The nanobody covers a surface of an Acidobacteriota copper-binding protein made up of a proline-rich N-terminal segment, a cluster of methionines, and neighbouring strands and loops that carry glutamates and a tryptophan.

Target: MGPPGYPPPVMNQPYPATGIVVLINRQEGWIEINHDEIKGLMPAMQMEFWVKDKALLDNAKAGDRVDFTIIETPKGEYLTELRRATSNSPSP

Starting nanobody: QVQLVESGGSLVQPGGSLRLSCAASGRIDDDFTMGWFRQAPGKEREFVAAIKLSDGSKNYADSAKGRFTLSRDNTKNTVYLQMNSLKPDDTAVYYCAAAVSPSSLFYDGPKLYWGQGTQVTVSS

This is the structural model for those sequences.
Amino acid sequence: MGPPGYPPPVMNQPYPATGIVVLINRQEGWIEINHDEIKGLMPAMQMEFWVKDKALLDNAKAGDRVDFTIIETPKGEYLTELRRATSNSPSP
Amino acid sequence: QVQLVESGGSLVQPGGSLRLSCAASGRIDDDFTMGWFRQAPGKEREFVAAIKLSDGSKNYADSAKGRFTLSRDNTKNTVYLQMNSLKPDDTAVYYCAAAVSPSSLFYDGPKLYWGQGTQVTVSS
Repeated sequence: MGPPGYPPPVMNQPYPATGIVVLINRQEGWIEINHDEIKGLMPAMQMEFWVKDKALLDNAKAGDRVDFTIIETPKGEYLTELRRATSNSPSP
Repeated sequence: QVQLVESGGSLVQPGGSLRLSCAASGRIDDDFTMGWFRQAPGKEREFVAAIKLSDGSKNYADSAKGRFTLSRDNTKNTVYLQMNSLKPDDTAVYYCAAAVSPSSLFYDGPKLYWGQGTQVTVSS
């Protein structure tokens, strides 16, 4: 008996995600994000993510709303894309 | 097989503090994520917090942020949940869980392991 379940994580599939950056540690290569629900994978929570490319961390700072991508691997979730959410003024 | 044993559940007054422990044994290694869920009467079991053993990275539900802190004893497969500023709404059975990754805590598959639960009651 477990919690309301998500489907099995799909290995090496990119999962799009959104959230607010809480903290960045460029030296160690991780970012803490208070993220919204990641559909098909996990509910909203505050989570630390390792990055494979530290240069991604130059794209955001604490307090930014971000769009990002994670990849499920046997050792967990790794962040592979990260960009600051910019102006989203509607366009006709 | 992995076995999980919780301890530390008790009756406390509002505003009080309590520390829960979960000891893991069996085929568990540094790749596992260990954490806590809780289930209040009449509610579904909900995620509280988790820590990945390999790197110490942590995850917290909104209800736990700021009041609850995870830690672990690196010399044992034991994790702790320090709960401060307890409220009656925190009354629940607290369950330790272990899985092969953070996302695996949310998929009820063969590699998700549960303890028996420990009762926390916050009442005046």

All structures and binding effects described here are computed; nothing has been measured. Numbering is sequential along each chain, without an antibody scheme. Each design is compared with the baseline, the best sequence up to that point.

N59V, in CDR2, leaves predicted binding essentially unchanged and is not kept. Valine lies against the target's Met45 and Met47 just as asparagine does, suggesting that the amide is dispensable.

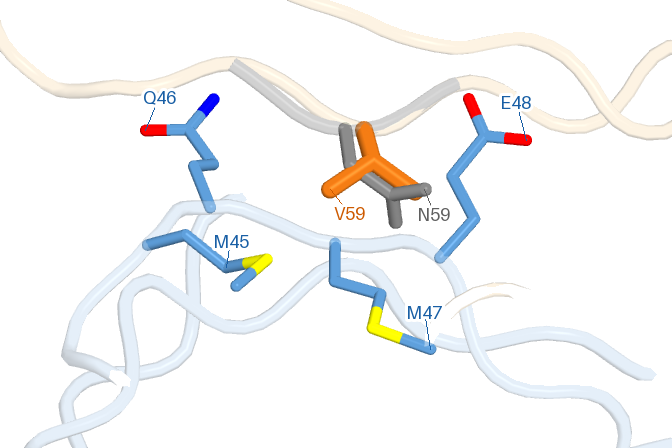
N59V near the target's Met45 and Met47, with the old side chain gray, the new one orange and target residues blue. Only one of the repeated predictions is pictured each time, with dashes for its possible hydrogen bonds; the discussion ignores those that don't recur across predictions.

With Y107R in CDR3, predicted binding is greatly reduced. Tyrosine rests on the target's Pro7, Pro8 and Pro9, whereas the arginine design has no reliable placement. Aromatic rings stack well on prolines, and a flexible, charged chain is probably a poor replacement.

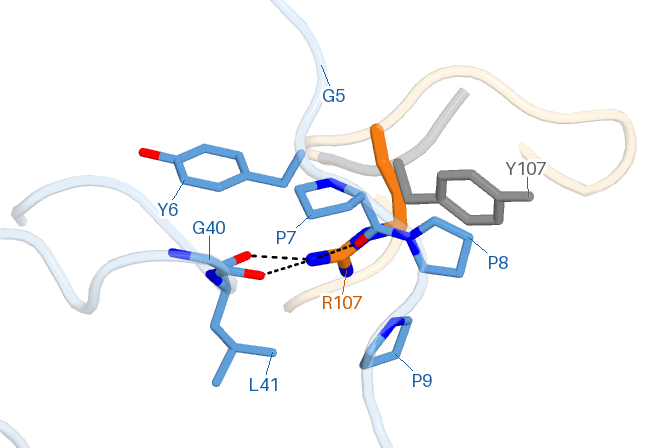
Y107R beside the target's Pro7, Pro8 and Pro9.

S57L and K58V in CDR2, with F106L in CDR3, are far inferior by the score. The baseline's Ser57 touches target Glu48, its Lys58 grazes the same strand, and its Phe106 packs against target Tyr6, Met42, Pro43 and Met45. The variant cannot be placed confidently; losing the ring is one possible cause.

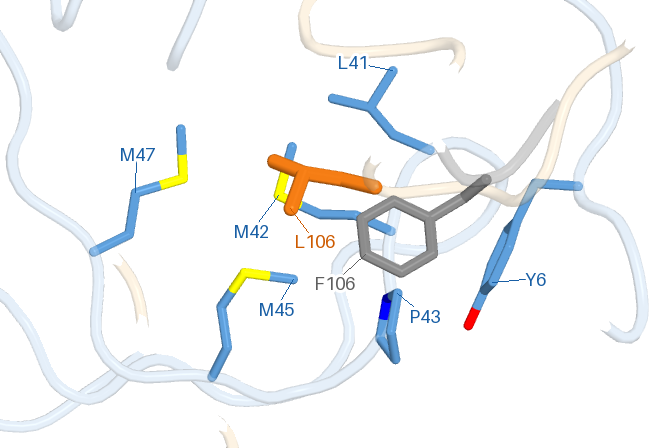
F106L, overlaid on the baseline pose, near the target's Tyr6, Met42 and Met45.

L105I, in CDR3, is expected to give a much weaker binder. Leucine only brushes target Pro3, yet the isoleucine design finds no dependable pose. The contacts do not explain this.

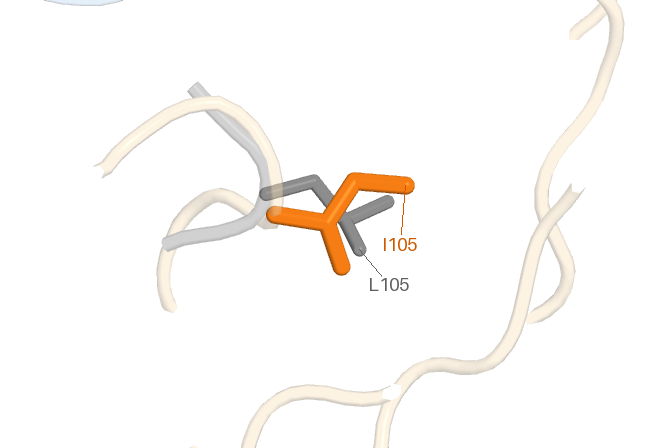
L105I overlaid on the baseline pose, with no target residue close enough to draw.

Pairing D55T in CDR2 with P102T in CDR3 improves the modelled interface, and both enter the baseline. Binder position 55 gives up a hydrogen bond to target Trp50 but still packs against it. Where proline met the target's Met47 and Glu77, threonine meets Met42, Met45 and Met47. Its methyl group may suit this nonpolar cluster, although neither substitution is tested alone.

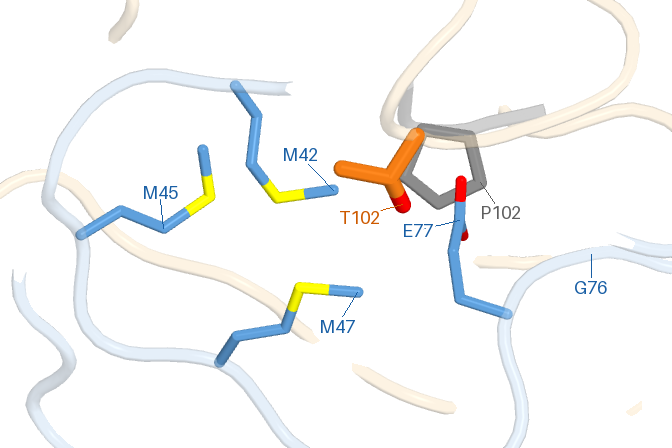
P102T by the target's Met42, Met45 and Met47.

The modelled interface deteriorates sharply with S101R, T102D and F106Y, all in CDR3. The original residues supply, respectively, a hydrogen bond to target Glu72, packing on the methionines, and contact with target Tyr6 and its surroundings. No credible pose remains, perhaps because aspartate is costly to bury among methionines.

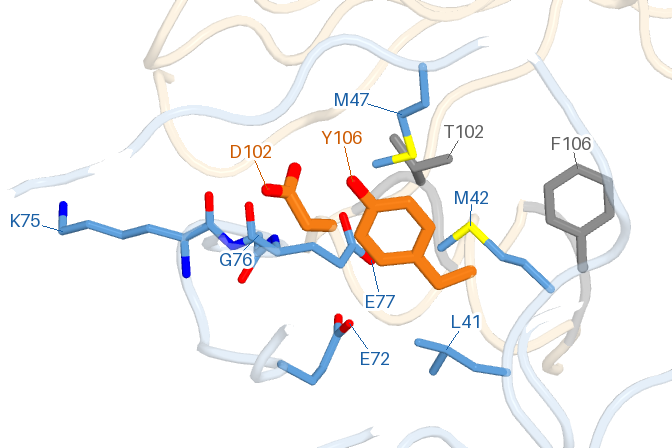
F106Y and T102D, overlaid on the baseline pose, near the target's Met42, Met47 and Glu77.

V100E, L105I and P110Q, also in CDR3, are superior by the score and are carried forward. The pose shifts, and Ile105 settles against the target's Leu41, Met42, Met45 and Met47, where leucine had no stable contact. Binder position 100 loses a faint touch on target Pro74, while 110 gains one on Pro3. The binder's Lys58 now forms a salt bridge with target Glu48, and its Lys52 and Lys65 reach target Gly76 and Asn34; its Phe47 leaves Met45 and its Ser101 releases Glu72. Since L105I alone scored poorly, any benefit from isoleucine apparently depends on the surrounding sequence.

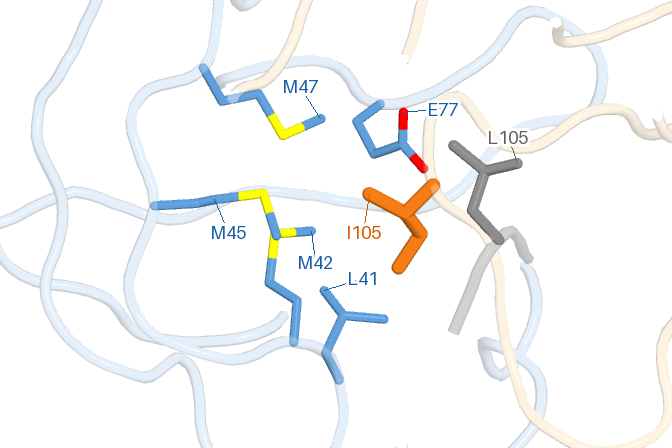
L105I against the target's Leu41, Met42, Met45 and Met47.

For T55V, Y107F and Q110F, predicted binding is heavily reduced. The binder's Thr55 sat on target Trp50, its Tyr107 on the prolines and its Gln110 marginally on Pro3, but the variant has no trustworthy pose. Each substitution removes a polar group, and their effects cannot be separated.

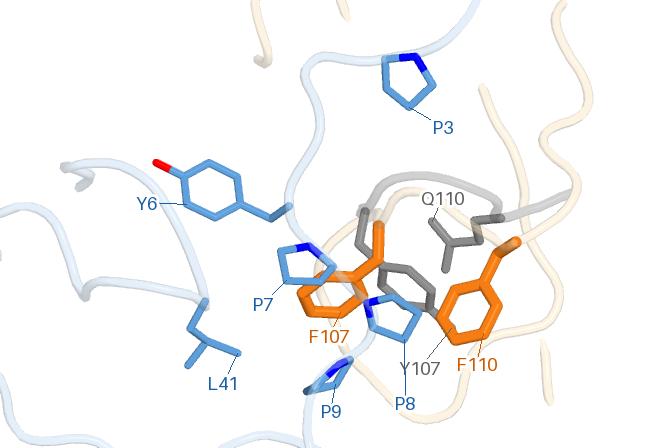
Y107F and Q110F near the target's Pro3 and Pro7 to Pro9.

A design carrying S57R, I105V and Y107M is expected to be a far weaker binder. Arginine trades serine's hydrogen bond to the target's Glu48 backbone for packing on Trp50. Valine keeps the methionines but misses target Leu41, and Met107 merely skims target Met1 and Pro9. The binder's Thr55 also leaves Trp50. The thinner coverage of the prolines again suggests a role for the tyrosine ring.

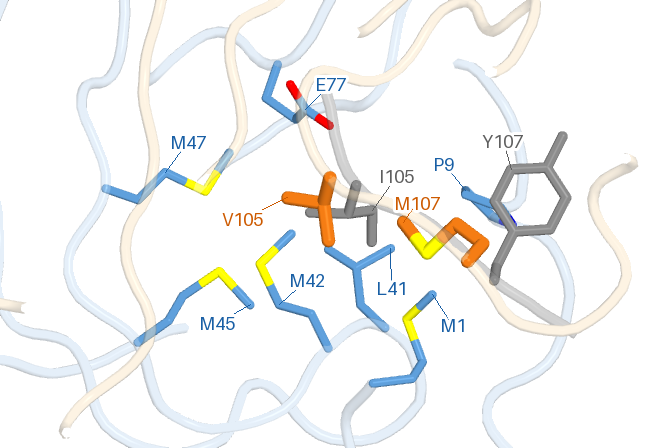
I105V and Y107M with the target's Pro9, Leu41 and nearby methionines.

S101T, in CDR3, improves predicted binding and joins the baseline. Neither residue touches the target consistently, so contacts offer no explanation; the branched side chain might steady the loop.

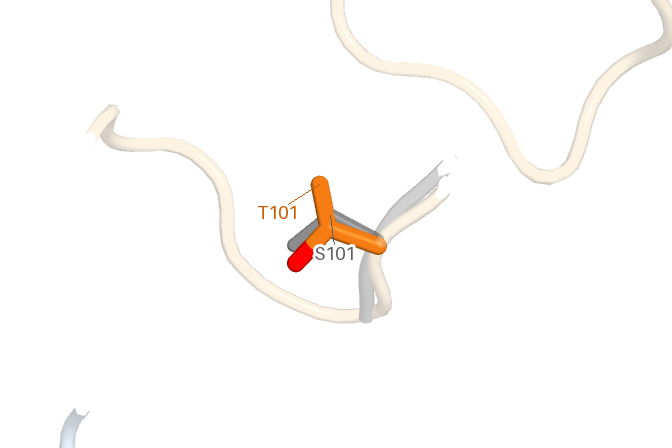
S101T, with no target residue near enough to be shown.

F106W is much inferior by the score. In this baseline, neither ring holds a lasting target contact. The binder's Phe37 gains target Pro3, but its Lys52 loses Gly76, and its Ser57 and Lys58 each lose a hydrogen bond to Glu48. The larger ring may disturb CDR2's seating indirectly.

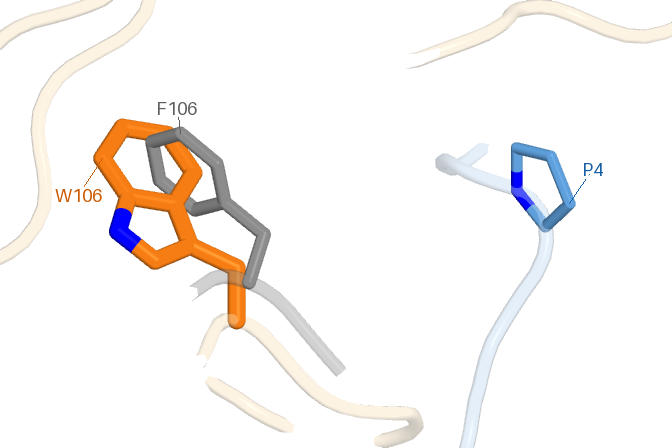
F106W near the target's Pro4.

With K52G and S57Y in CDR2, the modelled interface deteriorates severely, leaving no convincing pose. Lysine had packed on target Gly76 and serine had bonded to the Glu48 backbone. Glycine removes the packing side chain, and tyrosine is probably too bulky for serine's role.

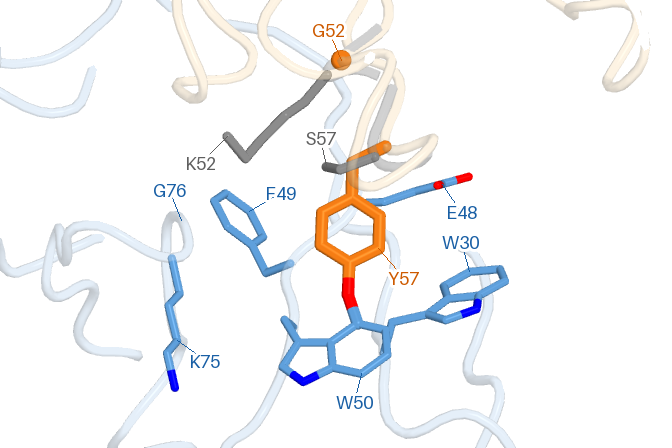
S57Y and K52G near the target's Glu48, Trp50 and Gly76.

T55D, T102P and I105L restore starting residues, and predicted binding is greatly reduced. The pose shifts: aspartate regains its bond to target Trp50, and the binder's Asp31 pairs with target Lys75, but leucine abandons the methionines. The baseline's Thr102 now lies on target Pro74 and shares a backbone hydrogen bond with Gly76; proline, which has no backbone NH, moves to Met47 and Glu77 instead. CDR2's hold on target Glu48 also loosens.

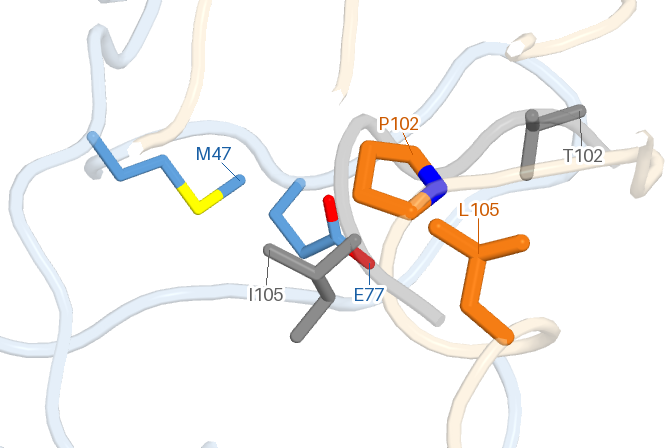
T102P and I105L by the target's Met47 and Glu77, with the old binder overlaid on the new pose.

The CDR3 combination T102P, I105Y and Q110G is expected to be a much weaker binder. Proline touches target Met11 and Pro74 but lacks the Gly76 bond. Tyrosine spreads toward target Pro4, Tyr6 and Pro43 while leaving Met47, and binder position 110 stays out of steady contact. The salt bridge from binder Lys58 to target Glu48 disappears, so the broader packing seems insufficient compensation.

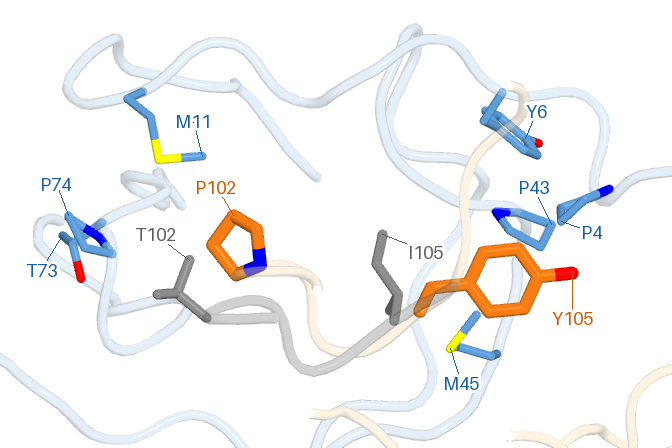
I105Y and T102P among the target's Tyr6, Met11, Met45 and Pro74.

T102Y with D108F, both in CDR3, is inferior by the score. Tyrosine likewise reaches target Met11 and Pro74 without bonding to Gly76. Phenylalanine retains a main-chain bond to target Tyr6 but cannot reproduce aspartate's side-chain bonds to the Gly5 and Tyr6 backbone. These polar losses plausibly outweigh the added nonpolar surface.

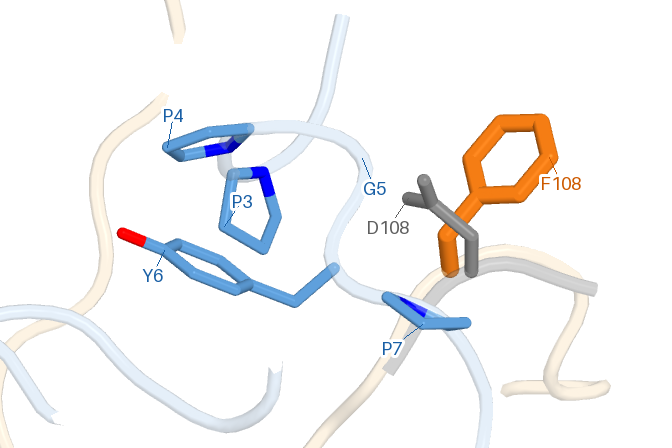
D108F beside the target's Gly5 and Tyr6.

Predicted binding is strongly reduced by T55D, T102P and Q110P, which yield no reliable pose. The replaced threonines engaged target Trp50, Pro74 and Gly76, while the glutamine had no regular partner. Loss of the Gly76 bond may again contribute.

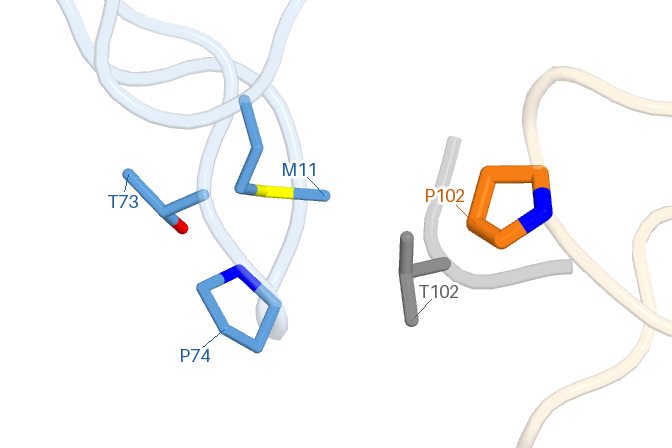
T102P, overlaid on the baseline pose, near the target's Met11 and Pro74.

S57R, K58H and T102F make the modelled interface deteriorate sharply, and the binder cannot be positioned with confidence. Serine and lysine both held target Glu48, and threonine held Pro74 and Gly76. Histidine, shorter and mostly neutral, is unlikely to preserve lysine's salt bridge, though all three substitutions could matter.

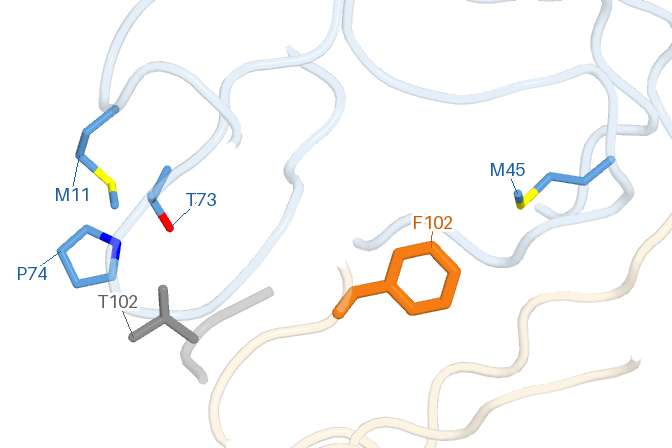
T102F, overlaid on the baseline pose, near the target's Thr73 and Pro74.

The best design carries D55T, V100E, S101T, P102T, L105I and P110Q. It is far superior to the start by the score, with moderate confidence in its predicted interface.

Best design: QVQLVESGGSLVQPGGSLRLSCAASGRIDDDFTMGWFRQAPGKEREFVAAIKLSTGSKNYADSAKGRFTLSRDNTKNTVYLQMNSLKPDDTAVYYCAAAETTSSIFYDGQKLYWGQGTQVTVSS

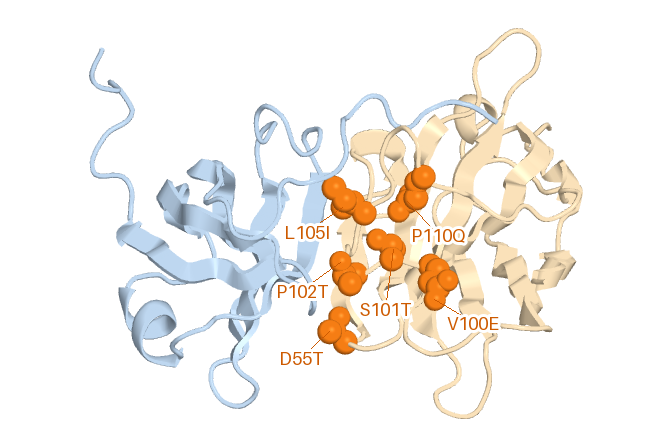
The final complex, with the target pale blue, the binder pale orange and side chains that differ from the start as orange spheres.

The predictions favor a binder that combines nonpolar packing with backbone hydrogen bonds, although many individual preferences are inferred from combined substitutions. On CDR3, they favor Tyr107 over the target's Pro7 to Pro9, Ile105 in the methionine cluster when the surrounding sequence supports it, and Asp108 bonded to the target's Gly5 and Tyr6. Compact Thr102 suits the target's Pro74 and Gly76, while the binder's Ser103 and Ser104 offer hydroxyls to Glu77. Threonine is preferred to serine at binder position 101, for unclear reasons.

Along the target's strand from Gln46 to Trp50, the favored partners are the backbone of Tyr60, a small polar Ser57, a positive Lys58 for Glu48, and Thr55 against Trp50. Binder position 59 accepts valine in the starting sequence. The predictions argue against arginine at binder position 107 and tryptophan at 106, and less directly against proline or aromatics at 102, bulky residues at 57, and exchanging polar anchors for extra hydrophobic surface.